Stepwise Residue Swaps in a Nanobody against an HPt Domain-Containing Protein

An arginine on a helix of the target lies at the heart of this site, its positive charge close to a glutamate one helical turn further on. The target is an HPt domain-containing protein from Pseudomonadota, and the binder is a nanobody that meets it with all three of its loops (CDRs). Around the arginine, the surface mixes charged side chains with greasy ones. Each step below applies one or more swaps to the working design, meaning the best design so far. Structures and verdicts on binding alike come from computation; nothing here has been measured.

Target sequence: MQLESQTDHIAILSLMLVGMLIKRLEEVGQLDDGTARHIHRLVGSVRTHATNAGLKDLNILFDNIDRSLGERQLVS

Starting nanobody sequence: QVQLQESGGGLVQAGGSLRLSCAVSGIDFSGYNMYWYRQAPGKQRELVAIIRPNGKMGYADSAKGRFTISRDNTKNTVYLQMDNLKPEDTAVYYCNAFDFFSTYWGQGTQVTVSS

The predicted pose of the binder on its target:
Amino acid sequence: MQLESQTDHIAILSLMLVGMLIKRLEEVGQLDDGTARHIHRLVGSVRTHATNAGLKDLNILFDNIDRSLGERQLVS
Amino acid sequence: QVQLQESGGGLVQAGGSLRLSCAVSGIDFSGYNMYWYRQAPGKQRELVAIIRPNGKMGYADSAKGRFTISRDNTKNTVYLQMDNLKPEDTAVYYCNAFDFFSTYWGQGTQVTVSS
């Protein structure tokens, strides 16, 4: 339990940091469409692996990243 | 305690204009993406407009050219100026705040456009 709990905390922190960095790069205009698409594909792969590993608590964080990246097409 | 309070809805004739406001308290407003959504009876809630902390804006196709989102970080308020309103714009309009960690919704304000 304790080892799994530490792993869960590290995974949560990592996804939160990724999301915050994506958000900040968007705000300063430093995230181009190619990089954003590449990140989106990688996050999708990580979501698949996390789902297969039973880490469903991460779904909200994956959804937040998808929301941020998916909204790029609407923003000029 | 986070609060999003919409105002400015009402009844307006087709072709008219309304300005919605959403006053936000209890969060660091300047760091949040702000959104307007709407939900017509029997339909799913849909995105209308987004404004990011840096001022960049986005619009759904149904709103482009007629609606303008804006924000005033000194008043912790987001606005939706709606021009050339049509009966199909009739809906409850919701304010939404998202900062990647948290999401908050207002109670909604009714907009009714008569023909």

The arginine is Arg67 of the target and its neighbour is Glu71. In the starting model, the binder's Tyr35, Asn96 and Phe98 all touch Arg67, while its Arg52 forms a salt bridge with the target's Glu26.

Step 1. The swaps are Asn54Asp + Lys56Ser + Asp99Glu. In CDR2, Asn54 hydrogen-bonds through its side chain to the backbone of the target's Glu27, and Lys56 packs against Val75. In CDR3, Asp99 only grazes Lys23. After Asn54Asp + Lys56Ser + Asp99Glu, the predicted affinity for the target is lower, so the working design stays as it was. The model gives no reliable placement for the new side chains. Asp54 would bring negative charge towards Glu27, a possible cost, though the three swaps cannot be separated.

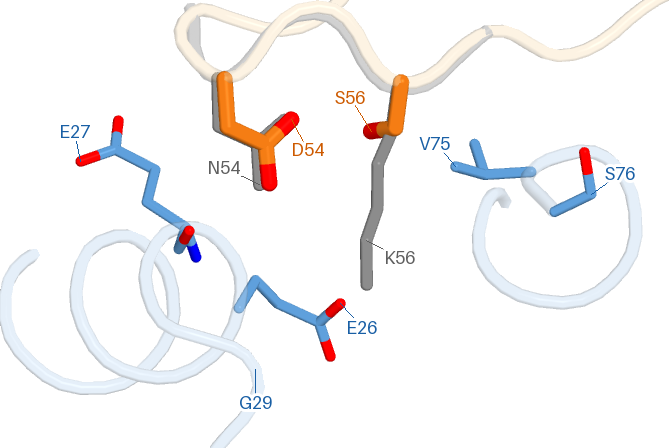
Asn54Asp and Lys56Ser laid onto the earlier design's pose, near target residues Glu27 and Val75, with the old side chains gray, the new ones orange and the target's residues blue. The close-ups each come from a single predicted structure, whose polar contacts are dashed; the description keeps to bonds found in a majority of the models.

Step 2. The swaps are Tyr32Arg + Met57Ala. Tyr32, in CDR1, has no lasting contact with the target; Met57, in CDR2, shares a backbone-to-backbone hydrogen bond with Ser76. The Tyr32Arg + Met57Ala variant looks like a better binder than the working design, by prediction, and both swaps are carried forward. Arg32 lies near the like-charged Lys23, and Ala57 just brushes Leu74 and Val75. Elsewhere, Asn33 gains hydrogen bonds to Glu26 and, through its backbone, to Glu27. These may outweigh the lost contacts, but neither swap can be credited alone.

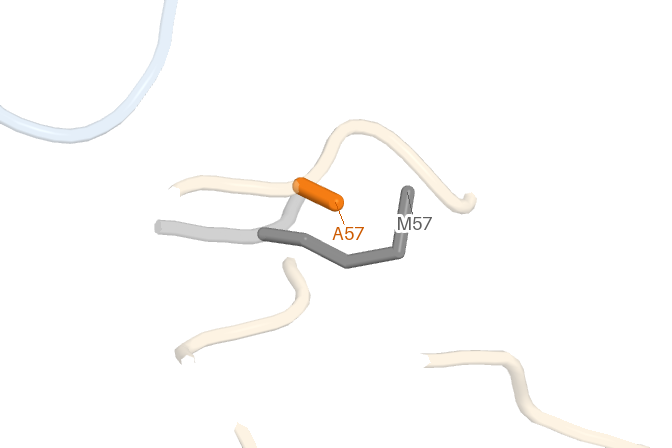
Met57Ala in CDR2, with no target residue close enough to be drawn.

Step 3. The swaps are Arg32Gln + Arg52Met. Arg32 sits in CDR1 near Lys23. Arg52, in CDR2, forms a salt bridge with Glu26, hydrogen-bonds to that residue's backbone and packs on Val75. Relative to the working design, Arg32Gln + Arg52Met greatly weakens the predicted association with the target, and neither swap is kept. The new side chains have no dependable modelled position. Methionine carries no charge to pair with Glu26, which may be part of the loss.

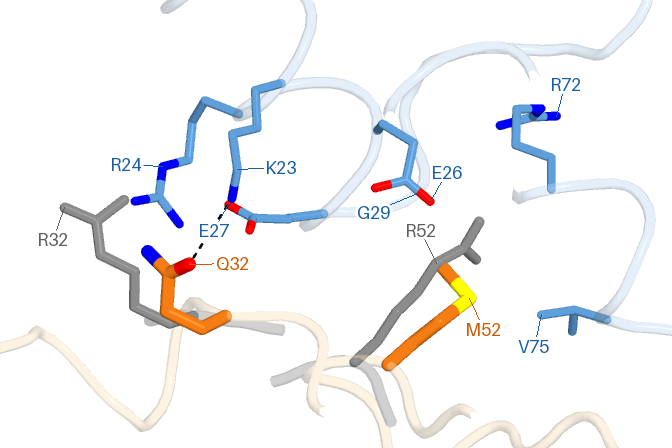
Arg52Met and Arg32Gln, with target residues including Lys23, Glu26 and Val75.

Step 4. The swap is Arg52Tyr, at the same CDR2 position, where arginine holds Glu26 and leans on Val75. All told, the Arg52Tyr variant is predicted to bind the target more weakly, and arginine stays. Where Tyr52 would settle is unclear from the model. Tyrosine is large and polar but uncharged, so the likely cost is the salt bridge to Glu26.

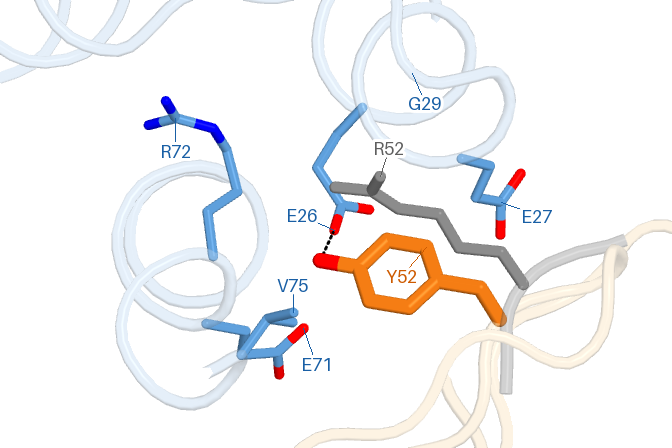
Arg52Tyr, with target residues including Glu26, Glu71 and Val75.

Step 5. The swap is Phe101Met, in CDR3, where the phenylalanine packs on the target's Met16. Phe101Met may render the binder more potent than the working design, according to the prediction, and it is carried forward. Met101 keeps Met16 and also packs on Ile60 and Leu61. A slim, flexible side chain probably suits this greasy patch better than a rigid ring.

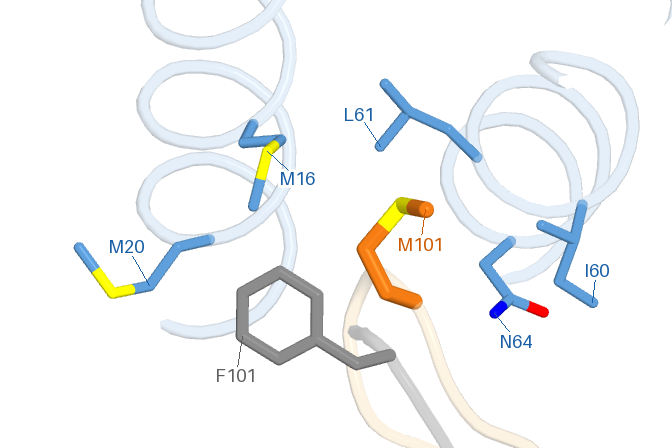
Phe101Met, with target residues including Met16, Ile60 and Leu61.

Step 6. The swaps are Arg32Tyr + Phe98His + Phe100Tyr. Arg32 lies near Lys23 in CDR1. In CDR3, Phe98 packs on Lys23, Asn64 and Arg67 and gives a backbone hydrogen bond to Lys23; Phe100 packs on Met16, Gly19, Met20 and Leu61, with a backbone hydrogen bond to Asn64. The interface after Arg32Tyr + Phe98His + Phe100Tyr is predicted to be far less stable, and the working design is unchanged. His98 hydrogen-bonds to Arg67, Ser68 and the backbone of Asn64, while Tyr100 shifts towards Lys23 and hydrogen-bonds to Glu26. Asn33, however, loses its bonds to Glu26 and Glu27, which may outweigh these gains.

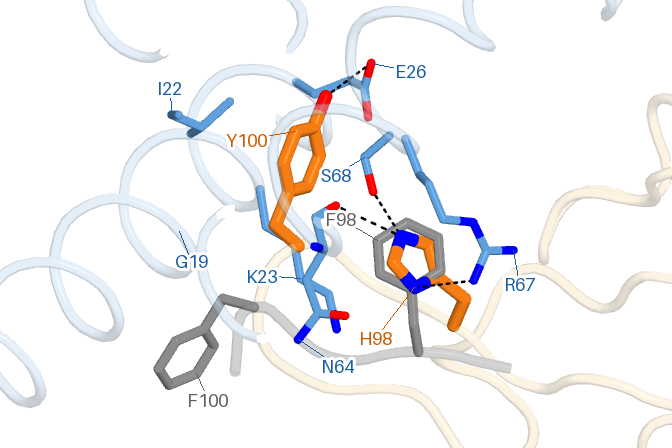
Phe100Tyr and Phe98His, with the old binder laid onto the new pose and target residues including Glu26, Asn64 and Arg67.

Step 7. The swaps are Asn33Arg + Arg52Ile. Asn33, in CDR1, hydrogen-bonds to Glu26 and, through its backbone, to Glu27, on which it also packs; Arg52 grips Glu26 from CDR2. After Asn33Arg + Arg52Ile, the predicted affinity for the target is much lower, and both swaps are dropped. No placement of the new residues can be trusted. Isoleucine cannot replace the charge facing Glu26, and Arg33 evidently does not make up for it.

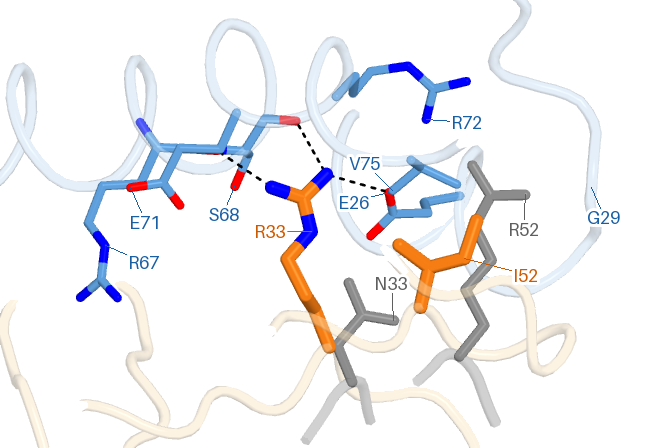
Asn33Arg and Arg52Ile, with target residues including Glu26, Arg67 and Glu71.

Step 8. The swap is Ser102Thr, in CDR3, where the serine side chain lightly touches Asn64. The Ser102Thr variant looks like neither a better nor a worse binder than the working design, by prediction, and serine is retained. Thr102 touches Asn64 just as lightly, while Met101 loses its packing on Ile60. One extra methyl group probably changes little at so slight a contact.

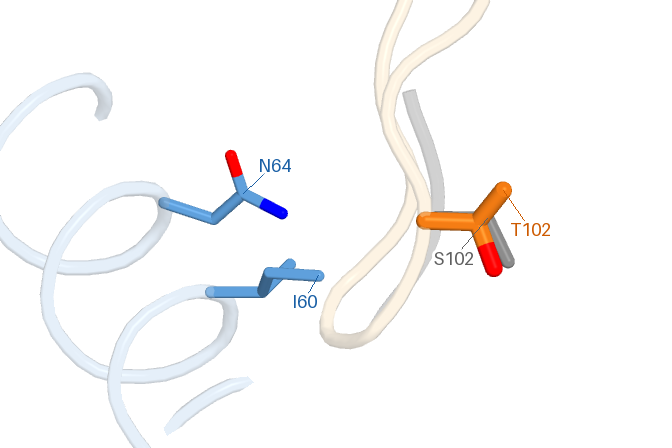
Ser102Thr, with target residues Ile60 and Asn64.

Step 9. The swaps are Arg32Asn + Asn33Tyr + Ser102Leu. In CDR1, Arg32 lies near Lys23 and Asn33 bonds to Glu26 and Glu27; in CDR3, Ser102 grazes Asn64. Relative to the working design, Arg32Asn + Asn33Tyr + Ser102Leu severely weakens the predicted association with the target, and none is kept. The model does not settle where the new side chains go. Tyr33 is much bulkier than asparagine and may not fit between the two glutamates, but the blame cannot be divided.

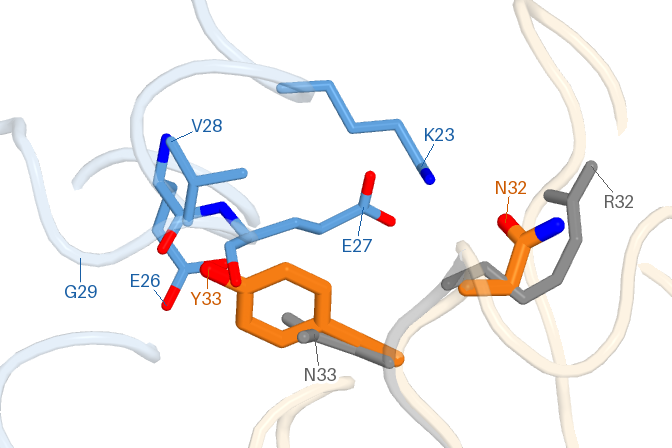
Asn33Tyr and Arg32Asn laid onto the earlier design's pose, with target residues including Lys23, Glu26 and Glu27.

Step 10. The swaps are Lys56Gln + Phe100Tyr. Lys56, in CDR2, packs on Val75; Phe100, in CDR3, packs on Met16, Gly19, Met20 and Leu61 and bonds to Asn64 through its backbone. All told, the Lys56Gln + Phe100Tyr variant is predicted to bind the target more strongly, and both swaps are carried forward. Tyr100 repeats every contact of the phenylalanine, and Gln56 touches Val75 only lightly. The contacts therefore do not explain the gain.

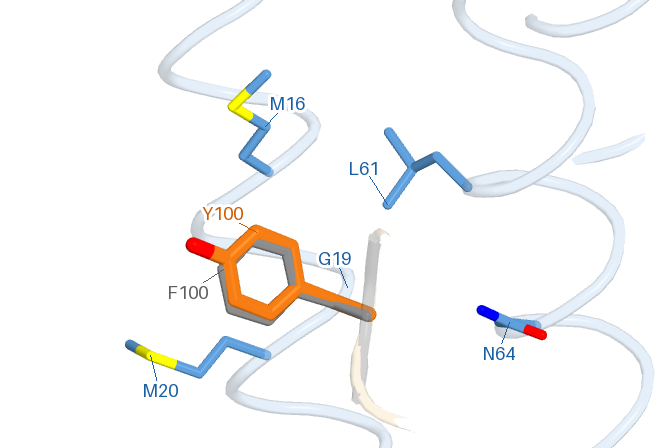
Phe100Tyr, with target residues including Met16, Met20 and Asn64.

Step 11. The swaps are Gly31Asn + Ile50Leu + Thr103Asp. Gly31, in CDR1, gives a backbone hydrogen bond to Arg24; Ile50, in CDR2, packs on Val75; Thr103, in CDR3, hydrogen-bonds to Asn64. Gly31Asn + Ile50Leu + Thr103Asp may render the binder more potent than the working design, on the computed ranking, and all three are carried forward. Asn31 merely skims Glu27, Leu50 packs on Leu74 as well as Val75, and Asp103 forms a salt bridge with Arg67. That pairing of opposite charges is a plausible contributor, though no swap is isolated.

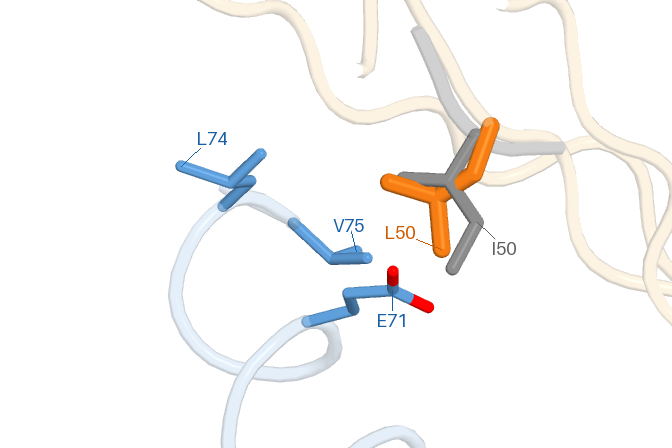
Ile50Leu, with target residues Glu71, Leu74 and Val75.

Step 12. The swaps are Leu50Tyr + Pro53Leu, both in CDR2. Leu50 packs on Leu74 and Val75, and Pro53 on Glu27. The interface after Leu50Tyr + Pro53Leu is predicted to be far less stable, so leucine and proline remain. Tyr50 reaches only Leu74, Leu53 still packs on Glu27, and Arg52 loses Val75. The larger, more polar tyrosine probably suits this greasy spot poorly, although Pro53Leu may share the blame.

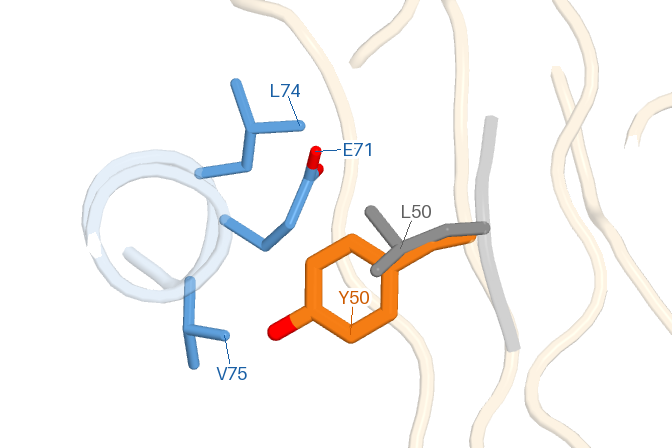
Leu50Tyr, with target residues Glu71, Leu74 and Val75.

Step 13. The swap is Phe98Ala, in CDR3, where the phenylalanine packs on Lys23, Asn64 and Arg67 and bonds to Lys23 through its backbone. After Phe98Ala, the predicted affinity for the target is lower, and phenylalanine stays. Ala98 makes only glancing contact with Lys23, Glu27 and Arg67, and the binder's Leu47 no longer packs on Leu74. The small side chain probably leaves space that the ring had filled.

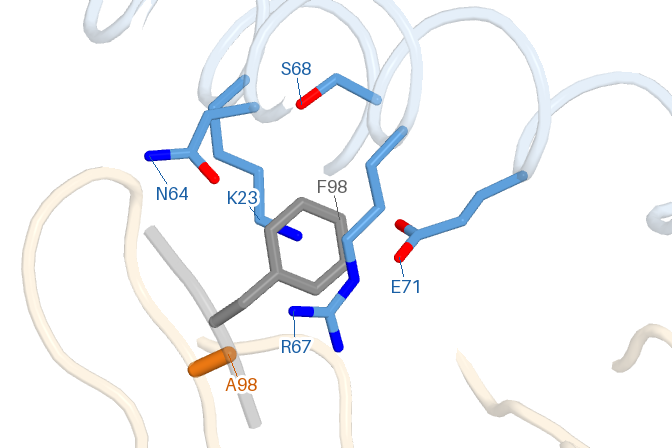
Phe98Ala, with target residues including Lys23, Asn64 and Arg67.

Step 14. The swaps are Leu50Tyr + Gly58Glu, in CDR2. Leu50 packs on Leu74 and Val75, which Gly58 also brushes. The Leu50Tyr + Gly58Glu variant looks like a much worse binder than the working design, by prediction, and neither swap is kept. Tyr50 now hydrogen-bonds to Glu26 and packs on Glu71, Glu58 finds no lasting partner, and Arg52 again loses Val75. The new polar contacts probably do not repay the lost greasy ones.

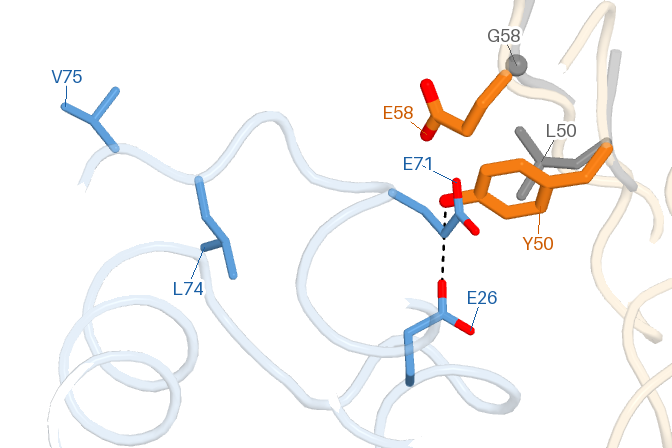
Leu50Tyr and Gly58Glu, with target residues including Glu26, Glu71 and Leu74.

Step 15. The swap is Phe98Ile, in CDR3, at the ring that covers Lys23, Asn64 and Arg67. Relative to the working design, Phe98Ile weakens the predicted association with the target, and phenylalanine is retained. Ile98 packs on Arg67 alone. Asn33 gains a hydrogen bond to Glu71 and Met101 packs on Gly19 and Asn64, but Tyr100 loses Met16 and Gly19, and Leu47 loses Leu74. Isoleucine is greasy but lacks the broad, flat ring, which probably matters here.

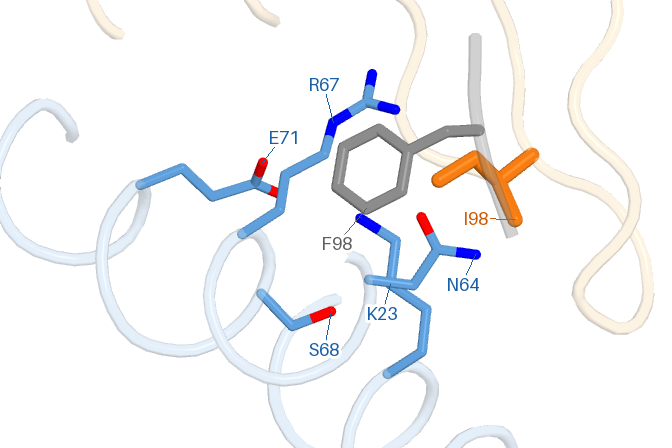
Phe98Ile, with target residues including Lys23, Asn64 and Arg67.

Step 16. The swap is Gly58Phe, in CDR2, where glycine brushes Leu74 and Val75. All told, the Gly58Phe variant is predicted to bind the target much more weakly, and glycine stays. Phe58 does pack on Leu74, Val75 and Ser76, yet Leu50 and Arg52 both lose Val75 and Tyr100 loses Leu61. The bulky ring probably crowds out neighbours that were already well placed.

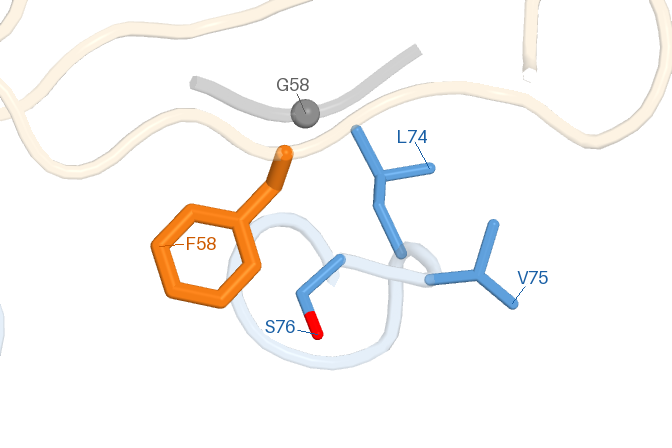
Gly58Phe, with target residues Leu74, Val75 and Ser76.

Step 17. The swaps are Asn31Leu + Gly58Glu + Asp99Pro. Asn31, in CDR1, skims Glu27; Gly58, in CDR2, brushes Leu74 and Val75; Asp99, in CDR3, gives a backbone hydrogen bond to Asn64. Asn31Leu + Gly58Glu + Asp99Pro may render the binder far less potent than the working design, on the computed ranking, and none is kept. The modelled placement is too uncertain to interpret. Proline stiffens the backbone, which could disturb the bond to Asn64, but the three effects remain tangled.

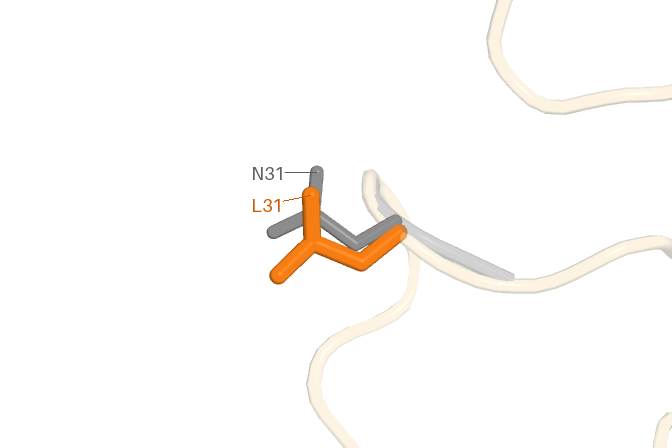
Asn31Leu laid onto the earlier design's pose, with no target residue close enough to be drawn.

Step 18. The swap is Tyr35Val, in CDR1, where the tyrosine packs on Glu71. The interface after Tyr35Val is predicted to be far less stable, and tyrosine stays. The model cannot place Val35 with confidence. Valine is smaller and has neither ring nor hydroxyl, so it probably covers Glu71 poorly.

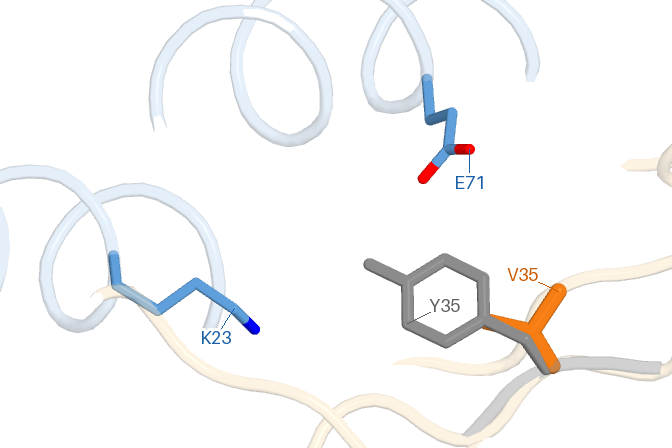
Tyr35Val laid onto the earlier design's pose, with target residues Lys23 and Glu71.

The working design left by Step 11 is therefore the overall best, predicted to bind far better than the starting nanobody. It carries Gly31Asn, Tyr32Arg, Ile50Leu, Lys56Gln, Met57Ala, Phe100Tyr, Phe101Met and Thr103Asp.

Final nanobody sequence: QVQLQESGGGLVQAGGSLRLSCAVSGIDFSNRNMYWYRQAPGKQRELVALIRPNGQAGYADSAKGRFTISRDNTKNTVYLQMDNLKPEDTAVYYCNAFDYMSDYWGQGTQVTVSS

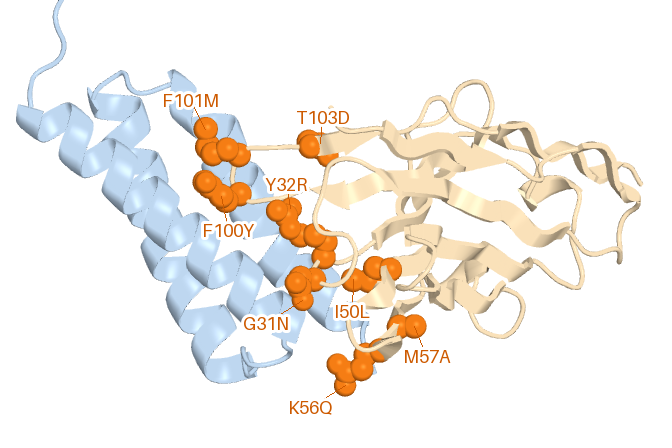
The whole final complex, with the target pale blue, the binder pale orange and the side chains that differ from the start as orange spheres.

What this target wants from a binder, as far as the predictions go, is charge matched to charge around a greasy core. At position 52 they favor arginine, facing Glu26: methionine, tyrosine and isoleucine all fare worse, tyrosine as a lone swap. Position 98 favors a phenylalanine ring over Lys23, Asn64 and Arg67; alanine and isoleucine each fail alone, and histidine fails in company. Position 35 favors tyrosine against Glu71, and position 101 favors methionine among Met16, Ile60 and Leu61.

Other lessons are less certain. Leucine at 50 suits Leu74 and Val75, and aspartate at 103 suits Arg67, but both arrived together. Tyrosine at 50 is best avoided, though it was only tried alongside other swaps. Asparagine at 33 appears useful beside Glu26 and Glu27, again without an isolated test. Tyrosine at 100 appears in both a gain and a loss, so its value depends on its surroundings or its companions. Position 58 favors glycine: phenylalanine there is costly alone, and glutamate appears only in losing combinations. New contacts are no gain if they displace the residues already holding Glu26, Arg67 and Val75.